# Antibody variants against an Asgard Roadblock/LAMTOR2 protein

The target was a Roadblock/LAMTOR2 domain-containing protein from the Asgard archaea: MCFSYSSIKLDTEDVKLINRNIFQATLKKLQQFEGVKGVIVTNIEGLPISSTYETEQTEKIAAHITSLVGKCKNVVGSLKKDENDKMSFITITTGEGEILVAPEDEYILIVQKDHGVQIF

The starting binder was an antibody Fv: VH: EVQLVQSGAEVKKPGSSVKVSCKASGGKSRSYALSWVRQAPGQGLEWMGVILPLLNWTNYAQKFQGRVTITADESTSTAYMELSSLRSEDTAVYYCAREDILDAEASYWGQGTLVTVSS VL: NFMLTQPHSVSESPGKTVTISCTRSSGSIDYNIHQWYQQRPGSAPTTVIYEDDQRPSGVPDRFSGSIDSSSNSASLTISGLKTEDEADYYCQSLDVDNFKFVFGGGTKLTVL

Folding the sequences together gives this model.
Amino acid sequence: MCFSYSSIKLDTEDVKLINRNIFQATLKKLQQFEGVKGVIVTNIEGLPISSTYETEQTEKIAAHITSLVGKCKNVVGSLKKDENDKMSFITITTGEGEILVAPEDEYILIVQKDHGVQIF
Amino acid sequence: EVQLVQSGAEVKKPGSSVKVSCKASGGKSRSYALSWVRQAPGQGLEWMGVILPLLNWTNYAQKFQGRVTITADESTSTAYMELSSLRSEDTAVYYCAREDILDAEASYWGQGTLVTVSS
Amino acid sequence: NFMLTQPHSVSESPGKTVTISCTRSSGSIDYNIHQWYQQRPGSAPTTVIYEDDQRPSGVPDRFSGSIDSSSNSASLTISGLKTEDEADYYCQSLDVDNFKFVFGGGTKLTVL
Repeated sequence: MCFSYSSIKLDTEDVKLINRNIFQATLKKLQQFEGVKGVIVTNIEGLPISSTYETEQTEKIAAHITSLVGKCKNVVGSLKKDENDKMSFITITTGEGEILVAPEDEYILIVQKDHGVQIF
Repeated sequence: EVQLVQSGAEVKKPGSSVKVSCKASGGKSRSYALSWVRQAPGQGLEWMGVILPLLNWTNYAQKFQGRVTITADESTSTAYMELSSLRSEDTAVYYCAREDILDAEASYWGQGTLVTVSS
Repeated sequence: NFMLTQPHSVSESPGKTVTISCTRSSGSIDYNIHQWYQQRPGSAPTTVIYEDDQRPSGVPDRFSGSIDSSSNSASLTISGLKTEDEADYYCQSLDVDNFKFVFGGGTKLTVL
């Protein structure tokens, strides 16, 4: 029911930056959306901060998604006309569901969900 | 560094509506909670509701359910609070307050907007 | 569904220590994290304590927060009181199960 945002050890200062109060409540709300399968938060380098998955799965997903974010930023940068325009998120759609990736300035939010779940 | 700048003071008649804006500058995160909190003259802080823009989700205090609407326009980095069916008791300073989900020290308050409801 | 109760006012002399309580009406104080805000007249609130006992950058170390499970309360303690500490102080918690922000009624601190 409740996420443990301490389930992934971080040996960096990123753990001290999490707003535990709002983060816990937001993860609970995300989990209340029917069809949400899992949530991962990483820093911009792909190191996990919190996850609803076990450590091995978290690290695998985080590594792939971080690499993808970097490539997507390069593509958007090459195509955009406005230097101030920013990539908002990436949606990956498969037969089993969707992965929503929201890259923020210092963090990446990753949500695995069923089709048709409205989160944003 | 995020700054929250609210729209200017308003004078309203009973029964009308008011829409107060809260524009964020410097911030680019969509992972935040933004609340509207009001303070009647000489009184304490009263939470009205919250929006989580990333989830496109709102929650309102029971007292304001049905009269308040909180929205966010991420393209302009602006949140709004609309309060309808105004009464003299709604005279207050209205604040937006933001807490970023992924930064515990990122807690910001707007300067406040005085809304005066008088006939 | 809980309320946070604060004393209406407290006063103390410069240089002394004051403690402002914030008592939870139902459920354990330990279930949720608390913040403390300072509000000077005519100004917006500012955070002086987050996550029960942490200070934001720029807040003097004479401000401290604590939790007392036996009295089911949070406390803000200000040592070495200065006249500039005269303000209203609010405790606040987030009801994480319902995503509702709960504010205490506020405490007016007078520095005599």

Antibody residues carry the prefix H: (heavy) or L: (light) and are numbered sequentially along each chain. Unprefixed residues belong to the target. All structures and outcomes here were computed by a model, not measured, and real binding may differ.

The site centred on a target helix running from Arg20 to Leu30, together with the preceding loop and nearby strands. In the starting design, CDR-H3 hydrogen-bonded to the backbone of Leu17 and Asn19 and set hydrophobic side chains against Ile22, Phe23 and Tyr107. CDR-H1 reached Glu104, CDR-H2 covered Lys29 and Leu30, and the light chain lined the helix. This design served as the first lead.

## The heavy-chain loops

H:K28R, in CDR-H1, was predicted to leave binding about the same. H:Lys28 lay near another positive charge, the target's Lys86, and arginine preserved that pairing of like charges. The change was not kept.

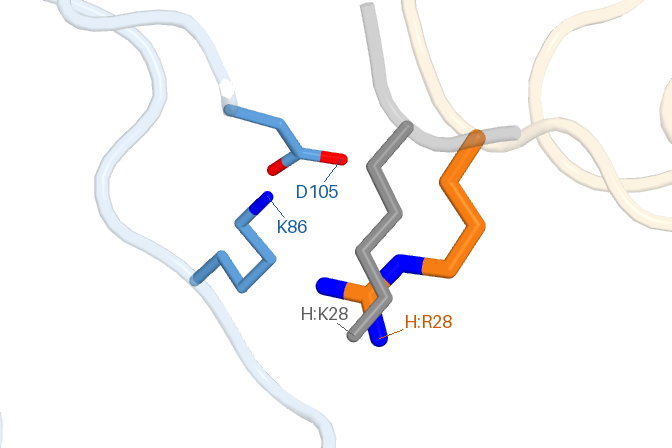
H:K28R is shown near Lys86 and Asp105, with the old side chain gray, the new one orange and target residues blue. In every panel, a dashed line is a polar contact in that particular model; the description keeps to bonds found in a majority of the models.

H:W57F, in CDR-H2, made little difference to predicted binding. Phenylalanine rested against Lys29 as tryptophan had, suggesting that either ring could cover the lysine's hydrocarbon stem. A backbone hydrogen bond between H:Asp103 and Leu17 disappeared elsewhere, and the current lead retained tryptophan.

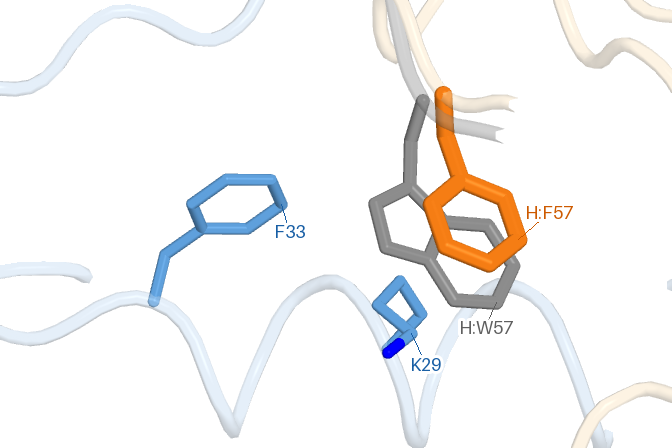
H:W57F is shown with target Lys29 and Phe33.

With H:A104Y, in CDR-H3, modelled binding held steady. Alanine had paired its backbone with that of Leu17, whereas tyrosine made a backbone hydrogen bond to Arg20. The bonds from H:Asp100 to Asn19 and from H:Asp103 to Leu17 were also lost. The larger residue thus altered the loop's bonding without net benefit, and alanine stayed.

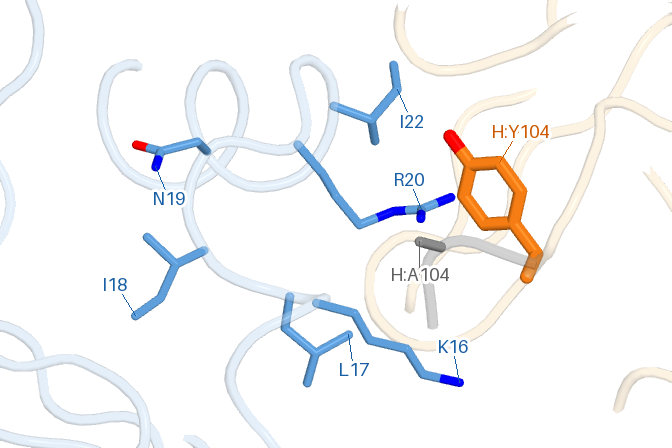
H:A104Y is shown beside target Lys16 through Arg20 and Ile22.

## The light chain along the helix

L:F99G, in CDR-L3, was predicted to weaken binding greatly and was discarded. L:Phe99 had lain against Ala25, but the glycine variant could not be placed reliably on the target, so its contacts were unknown. Removing the ring may have uncovered the helix surface, and glycine's flexibility may also have loosened the loop.

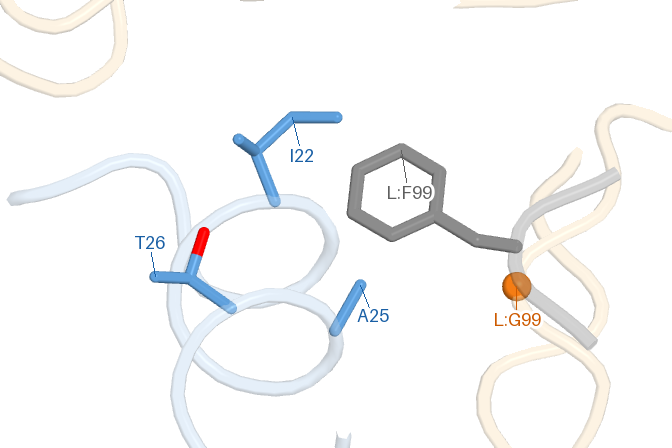
L:F99G is shown with target Ile22, Ala25 and Thr26.

Predicted binding was essentially unchanged by L:D97E. Aspartate formed a salt bridge with the target's Lys28, and the longer glutamate kept it while also lying against that lysine. L:Val96 gained contact with Gln24. Either acid seemed able to serve here, and the current lead kept aspartate.

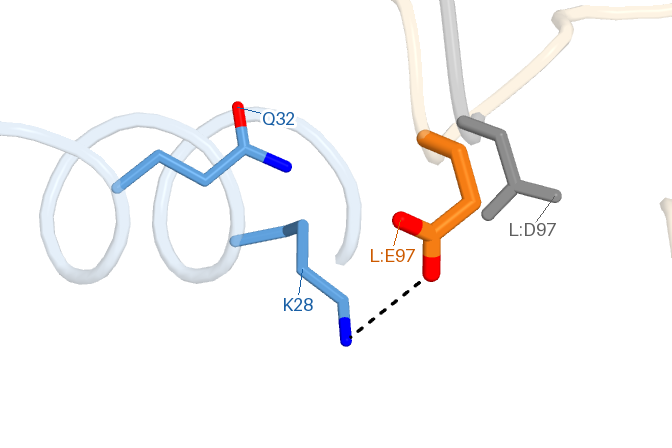
L:D97E is shown with target Lys28 and Gln32.

L:I33A, in CDR-L1, was predicted to strengthen binding, and this variant became the current lead. Isoleucine had pressed against Arg20 and Asn21, while alanine made a backbone hydrogen bond to Asn21. Around it, L:Asn32 gained a backbone hydrogen bond to Arg20, L:Asp52 formed a salt bridge with the same arginine, and L:Gln54 met Leu17.

In exchange, H:Glu99 lost its packing against Ile22, and the backbone bonds from H:Asp100 to Asn19 and from H:Asp103 to Leu17 disappeared. One interpretation is that isoleucine had kept the light chain from settling against the start of the helix.

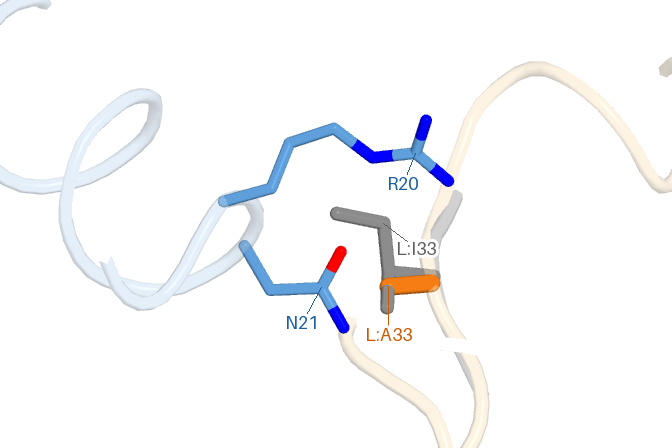
L:I33A is shown with target Arg20 and Asn21, with the old binder laid onto the new pose.

L:Y31D was predicted to bind about as well as this new lead. Tyrosine and aspartate each only grazed Gln24, which may explain why such different side chains were interchangeable. A distant contact between H:Arg30 and Phe89 was lost, and the change was set aside.

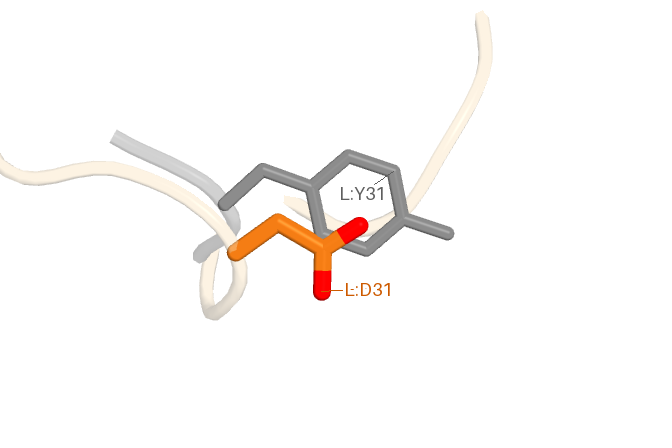
L:Y31D is shown with no target residue close enough to be drawn.

## Contacts of CDR-H1, CDR-L3 and CDR-H3

H:K28S had no appreciable effect on computed binding. In the current lead, H:Lys28 made no persistent contact with the target, and neither did serine, although H:Arg30 again lost touch with Phe89. Together with the arginine variant, this suggested that charge and length mattered little at this position. Lysine remained.

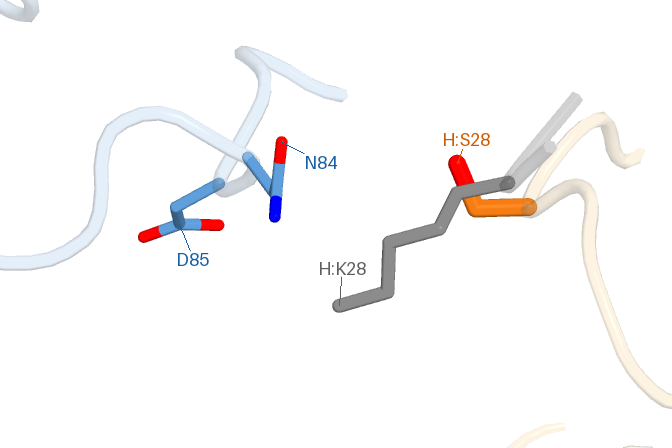
H:K28S is shown near target Asn84 and Asp85.

L:V96T, in CDR-L3, left predicted binding much as it was. Valine touched Asn21, Gln24 and Ala25. Threonine, similar in shape but bearing a hydroxyl, kept Asn21 and Ala25, and the contact between H:Arg30 and Phe89 dropped out once more. Neither that contact nor the one with Gln24 appeared essential, and valine was retained.

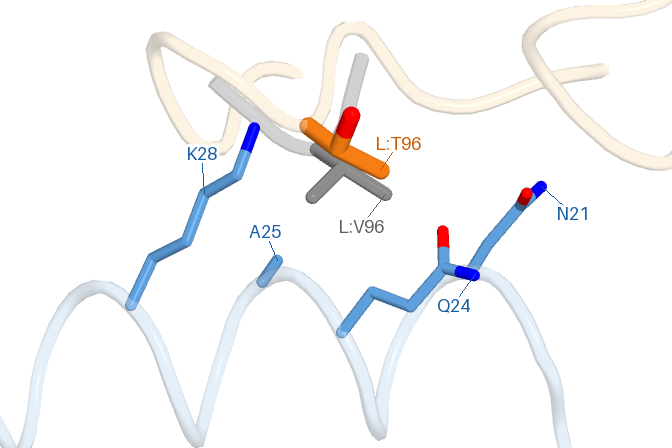
L:V96T is shown with target Asn21, Gln24, Ala25 and Lys28.

H:L102F, in CDR-H3, was predicted to strengthen binding greatly. Leucine had sat among Ile18, Phe23, Glu104 and Tyr107, where the helix met the strands. Phenylalanine gave up Ile18, kept the others and reached Val41, while H:Leu52 gained contact with Thr26. The larger, flat ring probably filled this mostly hydrophobic pocket better and suited its aromatic neighbours, Phe23 and Tyr107. The change joined L:I33A in the current lead.

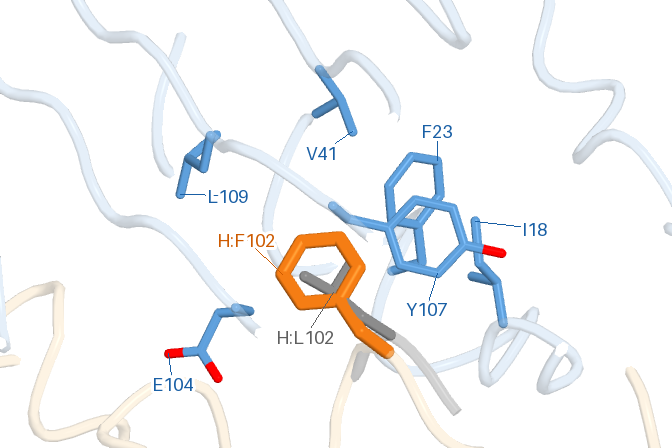
H:L102F is shown among target Ile18, Phe23, Val41, Glu104, Tyr107 and Leu109.

L:F99H was predicted neither to strengthen nor to weaken binding noticeably, and it was not adopted. Phenylalanine had contacted Ile22 and Ala25. Histidine lay against Ala25 and Lys29 and hydrogen-bonded to the backbone of Ala25, while H:Leu52 lost Thr26. Set beside the earlier glycine variant, this suggested that the position needed a substantial side chain but could accept a polar ring.

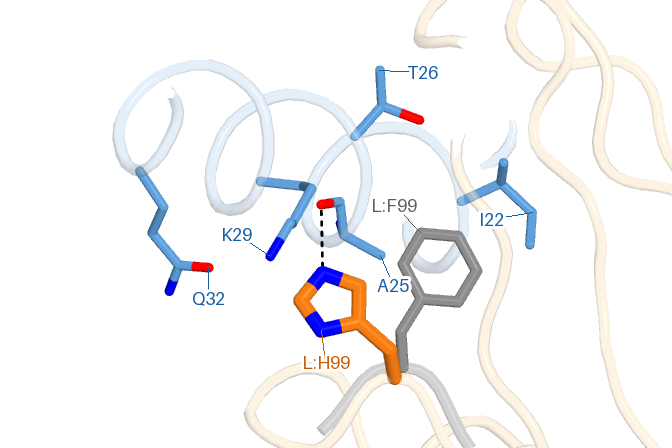
L:F99H is shown with target Ile22, Ala25, Thr26, Lys29 and Gln32.

Expected binding also stayed level with L:S93D. Both serine and aspartate merely brushed Asn21, so the added charge apparently found no partner. Nearby, L:Val96 lost its contact with Asn21. The current lead kept serine.

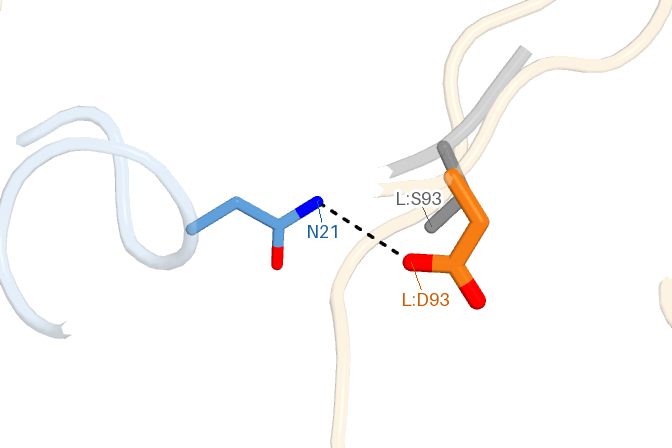
L:S93D is shown beside target Asn21.

H:F102R was predicted to weaken binding sharply. Arginine abandoned the ring's contacts with Phe23, Val41, Glu104 and Tyr107 and lay against Glu106 instead. H:Ser31 gained a hydrogen bond to Tyr107, but H:Leu52 lost Thr26, H:Leu54 lost its backbone bond with Phe120, and H:Asp103 no longer rested against Lys16. Burying a charge is costly, so the pocket probably favored nonpolar bulk over size alone. Phenylalanine stayed.

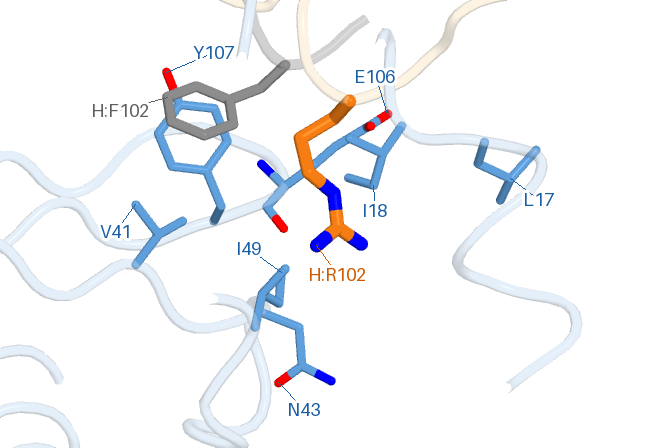
H:F102R is shown with target residues including Ile18, Val41, Glu106 and Tyr107.

## Around target Arg20 and Asn21

L:N32D, in CDR-L1, was neutral for predicted binding. Asparagine and aspartate each made a backbone hydrogen bond to Arg20, and the new negative charge added no salt bridge despite the nearby arginine. The change was not carried forward.

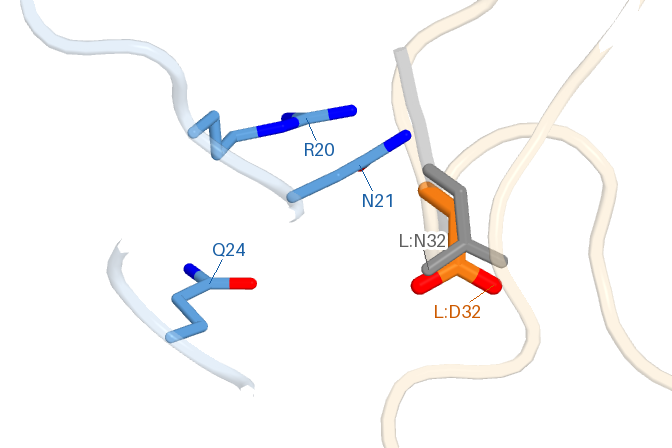
L:N32D is shown with target Arg20, Asn21 and Gln24.

The L:V96M variant was modelled to bind much like the current lead and did not replace it. Methionine covered Asn21, Gln24 and Ala25 just as valine did. Since threonine had also been tolerated, this patch of helix seemed to demand no exact fit.

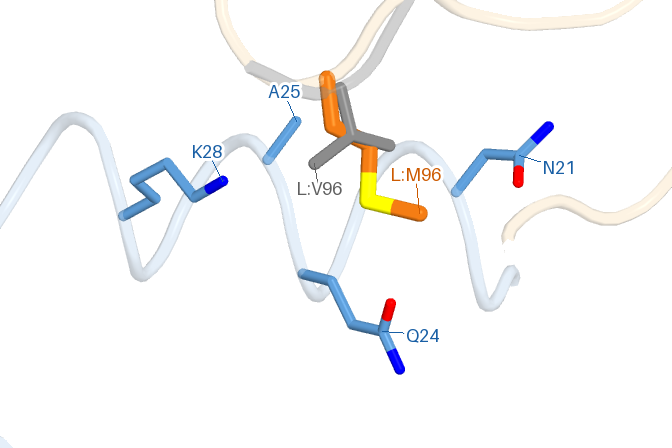
L:V96M is shown with target Asn21, Gln24, Ala25 and Lys28.

L:A33L produced no clear shift in predicted binding, so alanine was kept. Leucine preserved the backbone hydrogen bond to Asn21 and added packing against Arg20 and Asn21. The salt bridge with Arg20 passed from L:Asp52 to L:Glu51, while L:Gln54 lost Leu17 and H:Asp103 lost its salt bridge with Lys16.

Because leucine is as large as isoleucine, small size alone could not explain alanine's earlier advantage. Isoleucine branches at the beta carbon, next to the backbone, and this may have hindered the hydrogen bond that both alanine and leucine made.

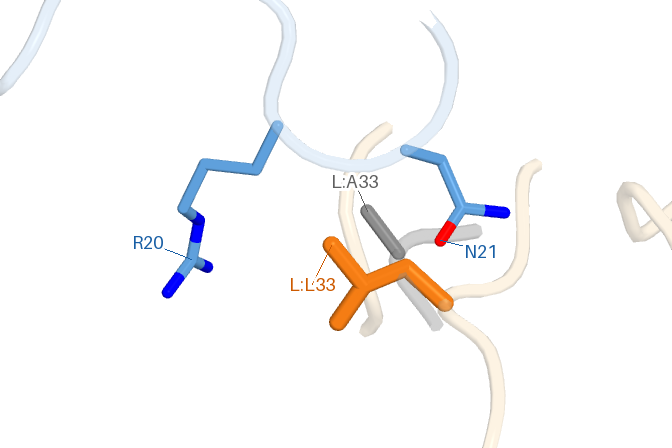
L:A33L is shown with target Arg20 and Asn21.

## The whole interface

The best design carried L:I33A and H:L102F and was predicted to bind far more strongly than the start, with a confidently modelled interface. Its sequence was: VH: EVQLVQSGAEVKKPGSSVKVSCKASGGKSRSYALSWVRQAPGQGLEWMGVILPLLNWTNYAQKFQGRVTITADESTSTAYMELSSLRSEDTAVYYCAREDIFDAEASYWGQGTLVTVSS VL: NFMLTQPHSVSESPGKTVTISCTRSSGSIDYNAHQWYQQRPGSAPTTVIYEDDQRPSGVPDRFSGSIDSSSNSASLTISGLKTEDEADYYCQSLDVDNFKFVFGGGTKLTVL

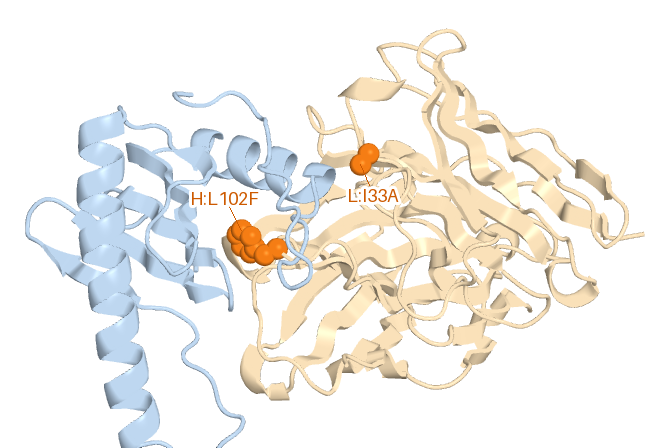
The final complex is shown with the target pale blue, the binder pale orange and the side chains changed by L:I33A and H:L102F as orange spheres.

The predictions favored a hydrophobic centre flanked by polar contacts. At H:102, facing Phe23, Val41 and Tyr107, they preferred phenylalanine well above leucine. At L:99, a ring over Ala25 sufficed, whether phenylalanine or histidine. At L:33, they favored alanine or leucine, both of which allowed a backbone hydrogen bond to Asn21.

In the final model, H:Ile101 and H:Leu55 also covered the helix, CDR-H3 paired with the backbone of Leu17 and Asn19, and binder aspartates met the target's Lys16, Arg20 and Lys28, although no variant isolated what these contacts contributed. Either acid served at L:97, tryptophan or phenylalanine served at H:57, and H:28, H:104, L:31, L:32, L:93 and L:96 tolerated the changes tried. The predictions argued against arginine in the pocket at H:102, glycine at L:99 and beta-branched isoleucine at L:33.